The starting design is an antibody Fv modelled against a Babesia protein, the coenzyme Q-binding protein COQ10 START domain-containing protein, of which this sequence may be one domain.

Target: MFKGCKLLFSAKPFHHTTAQLVTVPIDLVYSTVLDVPSYSRFLPWCKRSQWIGEQNLCESSPLCGNRMASLAVDFKIFKESYTSNVSFEHCRYIKAVAADSDLFDTLDTVWEFKSQGDNTLIDFYITFKFHRELYQAISSSLGHMLTATMLEHFVKECHRCHRRQRLTQ

Starting design: VH: EVQLVESGGGLVQPGGSLRLSCAASGFTESLDFNHWVRQAPGKGLEWVGAIIPYFKYTNYADSVKGRFTISADTSKNTAYLQMNSLRAEDTAVYYCARLVIDPSVKLTIYWGQGTLVTVSS VL: DIQMTQSPSSLSASVGDRVTITCRASQVIIKFLAWYQQKPGKAPKLLIYAASKLQSGVPSRFSGSGSGTDFTLTISSLQPEDFATYYCQQYYSFQLTFGQGTKVEIK

Numbering runs sequentially along each chain and follows no antibody scheme. The heavy chain covers the target's stretch from Asp74 to Ile77: heavy-chain Tyr54 hydrogen-bonds to Asp74, while Leu31, Ile101 and Pro103 gather around the target's Ile77. Heavy-chain Phe55 and Tyr57 reach Met145, in a helical part of the target. The light chain meets that helical region too, with its Lys31 forming a salt bridge to Glu133, its Phe32 resting on Gln136 and Ala137, and its Phe94 on Ser141.

Every structure and binding outcome here comes from computation, and none has been measured. Each variant is compared with the parent, meaning the best design so far.

Q: Is predicted binding worse or better with light-chain F94I?

A: Much worse. In the parent, this CDR-L3 phenylalanine lies against the target's Ser141. The variant cannot be placed with confidence, so we have no new contacts to read. Isoleucine branches close to the backbone and may fit poorly here, which need not mean that the position requires a ring.

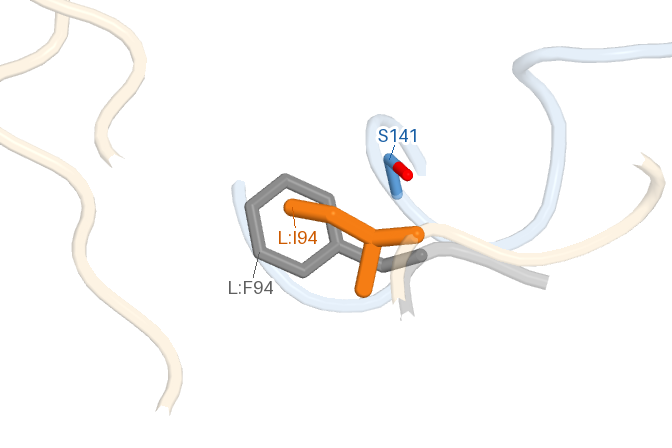
Light-chain F94I near the target's Ser141, laid onto the parent's pose, with the old side chain gray, the new one orange and target residues blue. Here and below, any dashes link polar atoms that lie close in one sampled model; the text follows the consensus of the predictions, so the two can differ.

Q: True or false: relative to the parent, heavy-chain Y54S with P103L is predicted to favor binding.

A: False; the pair is predicted to disfavor it strongly. Heavy-chain Tyr54, in CDR-H2, hydrogen-bonds to both the side chain and backbone of the target's Asp74 and leans on Phe75 and Lys76. Pro103, in CDR-H3, touches the target's Ile77. No reliable pose emerges for the variant. Serine probably lacks the reach of tyrosine, and replacing proline may loosen the loop, but we cannot divide the blame.

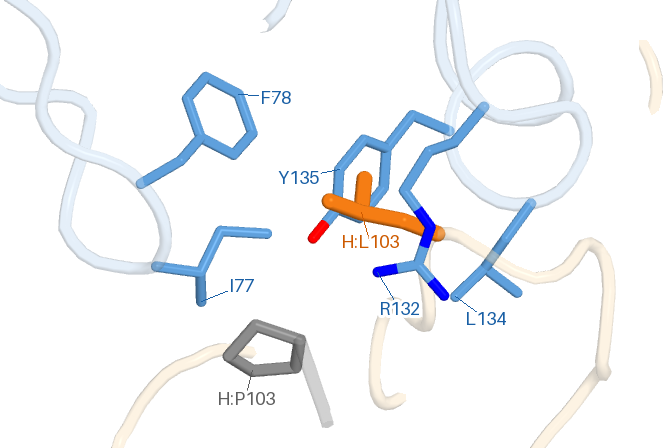
Heavy-chain P103L, laid onto the parent's pose, near the target's Ile77, Phe78, Arg132, Leu134 and Tyr135.

Q: Does heavy-chain Y54H cost us anything in modelled binding?

A: Yes, a great deal, and again the pose is uncertain. Histidine offers a ring and can form hydrogen bonds, but it is shorter and more polar than tyrosine. Presumably it cannot both reach the target's Asp74 and cover Phe75 and Lys76. Because this edit stands alone, it shows that position 54 matters in its own right.

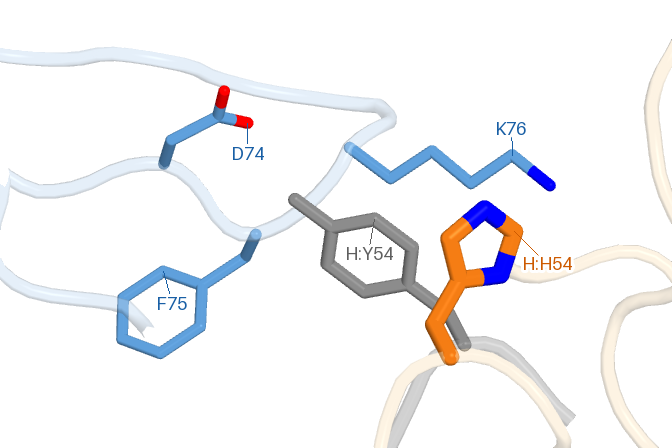
Heavy-chain Y54H, laid onto the parent's pose, beside the target's Asp74, Phe75 and Lys76.

Q: Is predicted binding lost with light-chain I30F and F32N?

A: Yes, it declines. Both positions lie in CDR-L1, where Ile30 only grazes the target's Phe9 and Gln136, and Phe32 sits on Gln136 and Ala137. The variant has no dependable pose. Trading a broad ring for a small amide plausibly gives up useful packing, though the added bulk at position 30 could also contribute.

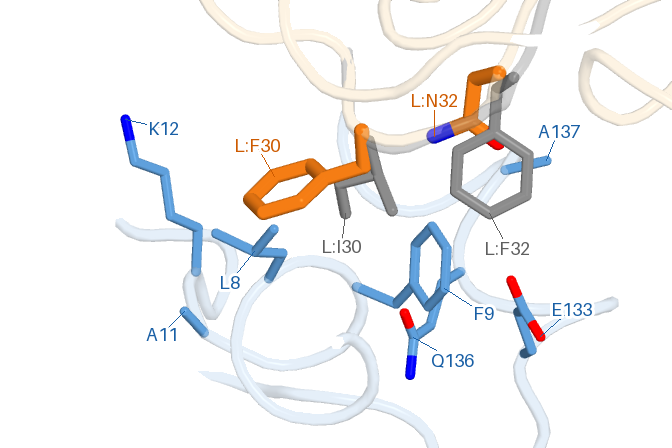
Light-chain I30F and F32N, laid onto the parent's pose, near the target's Phe9, Glu133, Gln136 and Ala137.

Q: Say whether light-chain Y91F with F94S raises predicted binding.

A: It does, by a wide margin. Light-chain Tyr91 hardly reached the target's Ala137, whereas Phe91 makes a backbone hydrogen bond to Ser140. Ser94 gives up the old contact with Ser141, settling against the target's His144 and forming a backbone hydrogen bond to it. Elsewhere in the light chain, Phe32 moves from Ala137 to Ser139 and Ser140, and Tyr49 picks up Leu134.

Since the new bonds use the binder's backbone, the gain may come from how CDR-L3 seats itself. A small polar serine might allow an approach that isoleucine did not, but neither edit is isolated. Both are carried forward in the new parent.

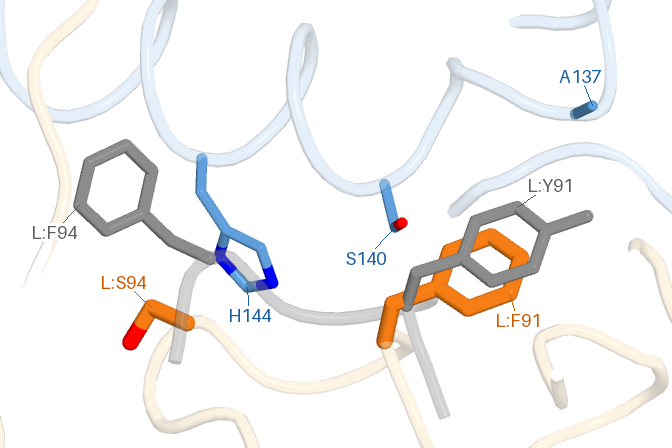
Light-chain Y91F and F94S with the target's Ala137, Ser140 and His144, the earlier binder laid onto the variant's pose.

Q: Is the variant with light-chain I30S and F32L a predicted improvement over the parent?

A: No, it's a step backward. Position 30 has no lasting target contact with either side chain. Phe32 now spans the target's Phe14, Ser139 and Ser140, while leucine rests only on Ala137. Light-chain Tyr92 gains a backbone hydrogen bond to Ser140, but heavy-chain Tyr54 loses its bond to the Asp74 side chain, and heavy-chain Val105 leaves Arg132 and Leu134. The lost ring is the likelier cause, although the edits came together.

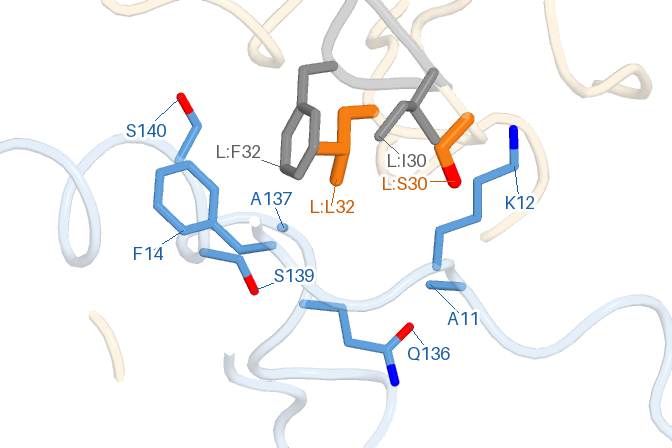
Light-chain I30S and F32L near the target's Phe14, Ala137, Ser139 and Ser140.

Q: Is computed binding worse or better with light-chain S93D?

A: Neither; it is essentially unchanged. Serine and aspartate alike just brush the target's His144. This CDR-L3 side chain seems peripheral enough to carry a negative charge without benefit or penalty. We keep the parent.

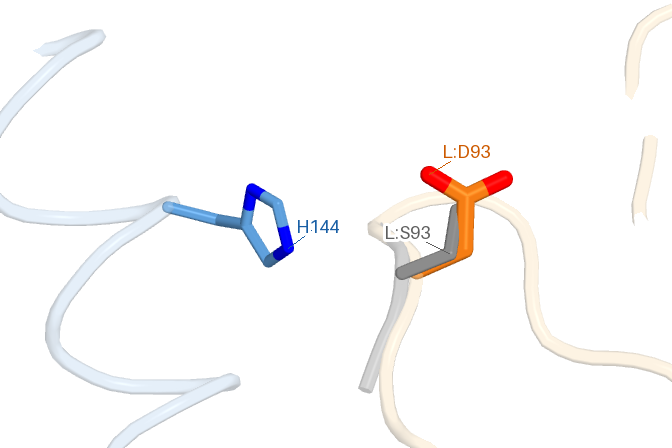
Light-chain S93D beside the target's His144.

Q: True or false: heavy-chain F55Y is predicted to favor binding over the parent.

A: False; it is predicted to disfavor it. This CDR-H2 phenylalanine nestles among the target's Trp45, Phe75 and Met145. Tyrosine keeps the last two and adds a hydrogen bond to the Phe75 backbone, though the Trp45 contact drops out. A hydroxyl must shed water to enter such a nonpolar patch, and the new bond may not repay that cost.

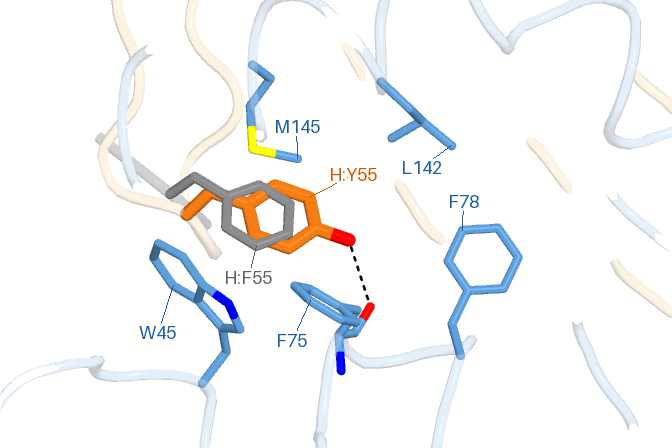
Heavy-chain F55Y among the target's Trp45, Phe75 and Met145.

Q: Does light-chain I30S alone cost us any predicted binding?

A: No cost; it holds about level, and the parent stays. Neither isoleucine nor serine keeps in contact with the target. This points to F32L as the source of the earlier decline when the two were paired.

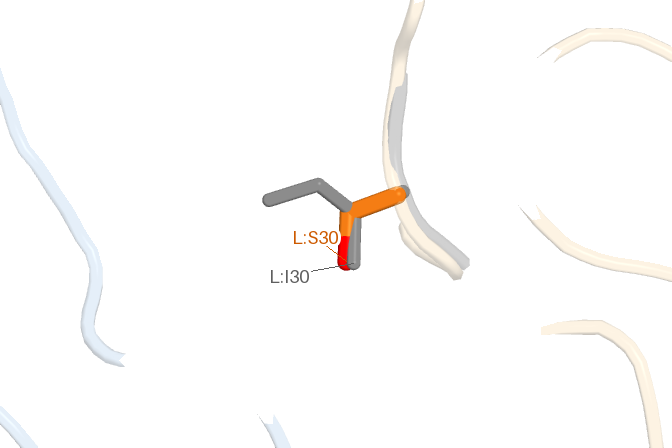
Light-chain I30S, with no target residue near enough to be drawn.

Q: Is modelled binding lost with heavy-chain L31I and F55Y?

A: Yes, it declines. In CDR-H1, Leu31 touched only the target's Ile77, and isoleucine adds Lys76 and Phe78. Tyr55 again bonds to the Phe75 backbone and misses Trp45. Heavy-chain Tyr54 loses its bond to the Asp74 side chain, and Val105 leaves Arg132. The wider contacts at position 31 do not rescue F55Y, and we cannot tell what L31I would do alone.

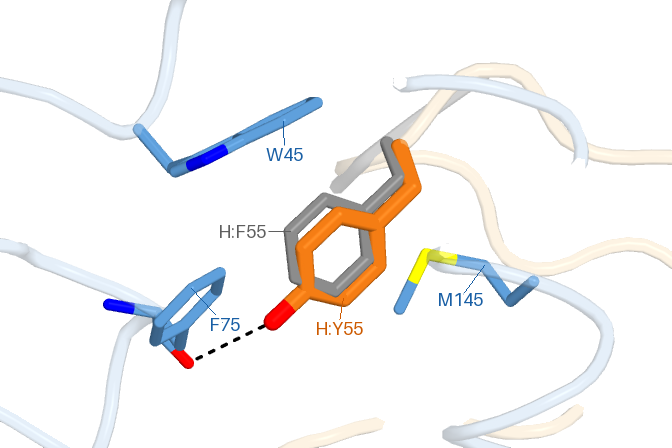
Heavy-chain F55Y in the L31I variant, with the target's Trp45, Phe75 and Met145.

Q: Say whether light-chain K31Y raises predicted binding.

A: It does. Light-chain Lys31 began in a salt bridge with the target's Glu133, but in the current parent it scarcely reaches that residue. Tyrosine instead lies against the target's Phe9, while neighboring light-chain Phe32 lets go of Ser139. Pairing two aromatic side chains is probably worth more than a marginal charge contact. The edit is carried forward into a new parent.

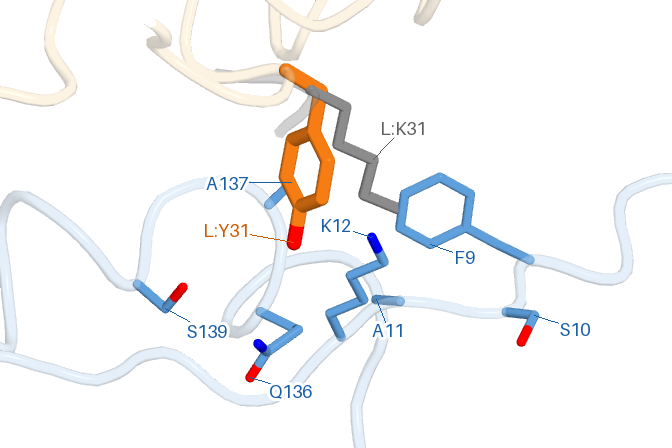
Light-chain K31Y near the target's Phe9, Lys12, Gln136 and Ala137.

Q: Is the variant with heavy-chain F33M and F55Y expected to bind better than the parent?

A: No, it's a long step backward. In CDR-H1, Phe33 rests on the target's Leu142, whereas methionine meets Ser141. Heavy-chain Ile101 also loses the target's Tyr135. Tyr55 retains Trp45, Phe75 and Met145 and adds its bond to the Phe75 backbone. A flexible methionine may fill the space less well than a ring, but F55Y is already suspect and the edits are not separated.

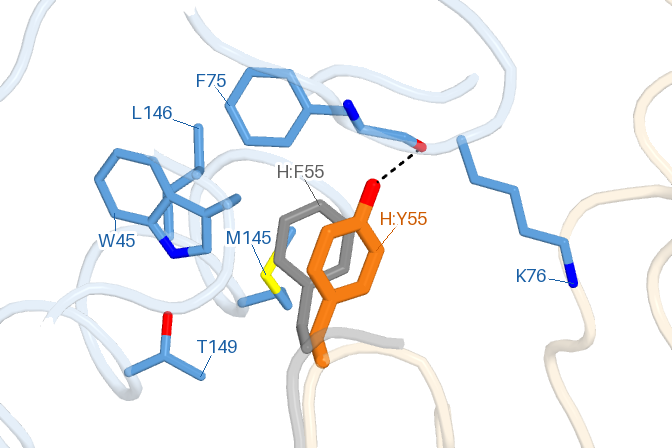
Heavy-chain F55Y in the F33M variant, with the target's Trp45, Phe75, Met145 and Thr149.

Q: Is predicted binding worse or better with light-chain F32L alone?

A: Much worse. Phenylalanine presses on the target's Phe14 and Ser140, while leucine only skims these and Gln136. Other contacts go as well: light-chain Tyr31 with Phe9, light-chain Tyr49 with Leu134, and the bond from heavy-chain Tyr54 to the Asp74 backbone. Hydrophobicity alone appears insufficient. The broad ring may brace the whole interface, consistent with every replacement tried here.

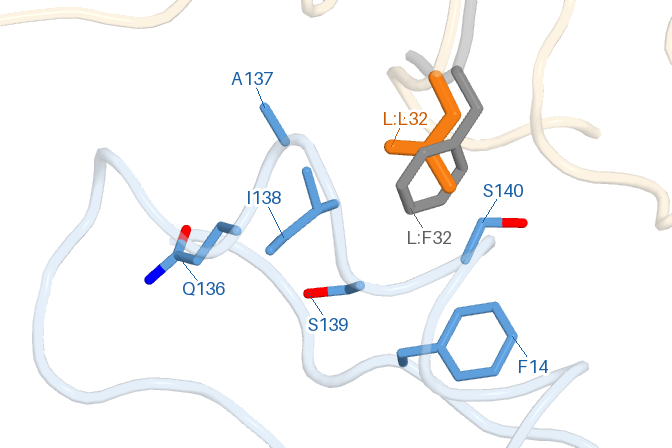
Light-chain F32L near the target's Phe14, Gln136 and Ser140.

Q: True or false: now that the parent carries light-chain Tyr31, heavy-chain F55Y is predicted to favor binding.

A: False; the prediction is again weaker binding. Tyr55 keeps the target's Trp45, Phe75 and Met145 and bonds to the Phe75 backbone, so losing Trp45 cannot be the general explanation. Next door, heavy-chain Tyr54 gives up its packing and side-chain hydrogen bond with Asp74. The common thread seems to be a hydroxyl that this nonpolar site accommodates poorly.

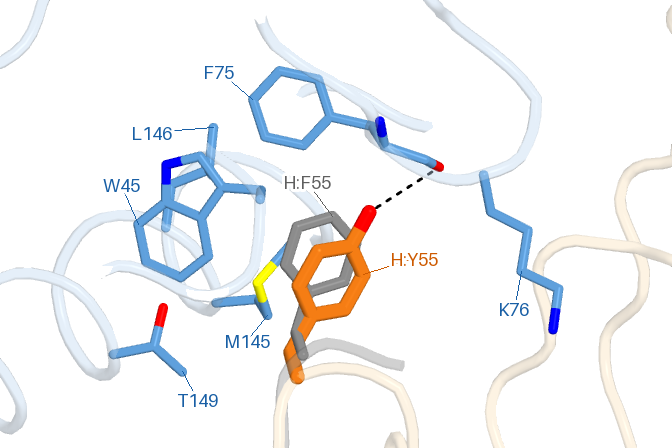
Heavy-chain F55Y with the target's Trp45, Phe75, Lys76 and Met145.

Q: Do heavy-chain D102F and light-chain Y49M cost us any computed binding?

A: Yes, some is lost. In CDR-H3, Asp102 grazes the target's Tyr135, and phenylalanine merely grazes Tyr135 and Ile77. Light-chain Tyr49, a framework residue, covers Leu134 and Ala137, while methionine holds no consistent contact. Heavy-chain Val105 gains Tyr135, and light-chain Ile30 and Phe32 gain Ala11 and Gln136, respectively. However, light-chain Tyr31 leaves Phe9, and Phe32 leaves Phe14 and Ser140. Losing this aromatic packing could explain the decline, though either edit might be responsible.

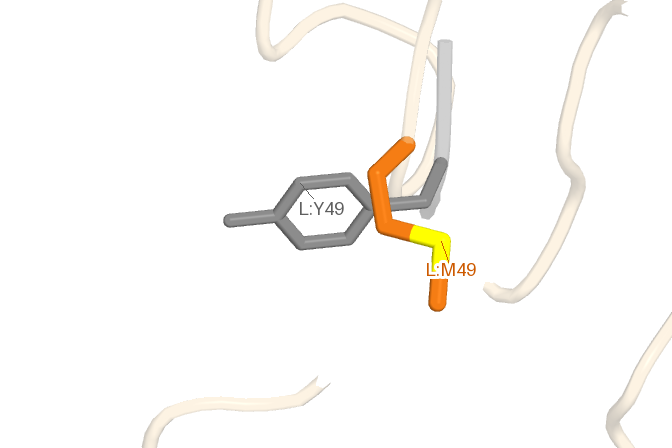
Light-chain Y49M, the earlier binder laid onto the variant's pose, with no target residue near enough to be drawn.

The best design overall carries light-chain K31Y, Y91F and F94S with the original heavy chain. It is predicted to bind far better than the start, and its interface is modelled with confidence.

Final design: VH: EVQLVESGGGLVQPGGSLRLSCAASGFTESLDFNHWVRQAPGKGLEWVGAIIPYFKYTNYADSVKGRFTISADTSKNTAYLQMNSLRAEDTAVYYCARLVIDPSVKLTIYWGQGTLVTVSS VL: DIQMTQSPSSLSASVGDRVTITCRASQVIIYFLAWYQQKPGKAPKLLIYAASKLQSGVPSRFSGSGSGTDFTLTISSLQPEDFATYYCQQFYSSQLTFGQGTKVEIK

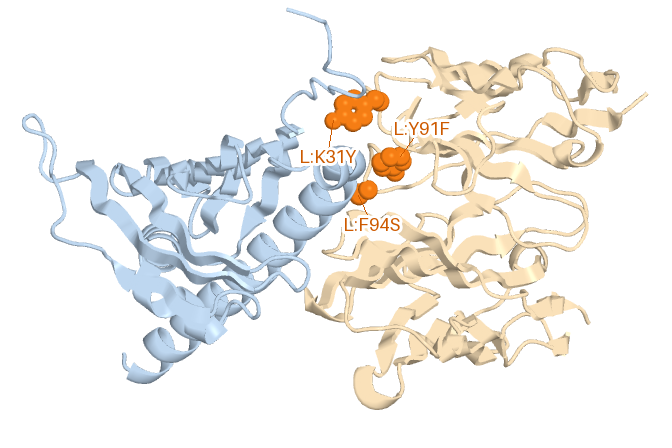
The whole final complex, with the target pale blue, the binder pale orange and the changed side chains as orange spheres.

What does this target want from a binder? On the heavy chain, the predictions favor tyrosine at 54 to hydrogen-bond with the target's Asp74, and phenylalanine at 55 against Trp45, Phe75 and Met145. Nonpolar heavy-chain residues 31, 101 and 103 surround the target's Ile77, and Phe33 covers Leu142, though none was varied alone.

On the light chain, they favor rings at 31 and 32, facing the target's Phe9 and Phe14, and probably Tyr49 over Leu134. Phe91 and a small Ser94 are favored together, letting the CDR-L3 backbone bond to the target's Ser140 and His144. Light-chain positions 30 and 93 tolerate serine and aspartate, respectively. The predictions argue against shortening heavy-chain 54, adding a hydroxyl at heavy-chain 55, removing the ring at light-chain 32, or placing isoleucine at light-chain 94.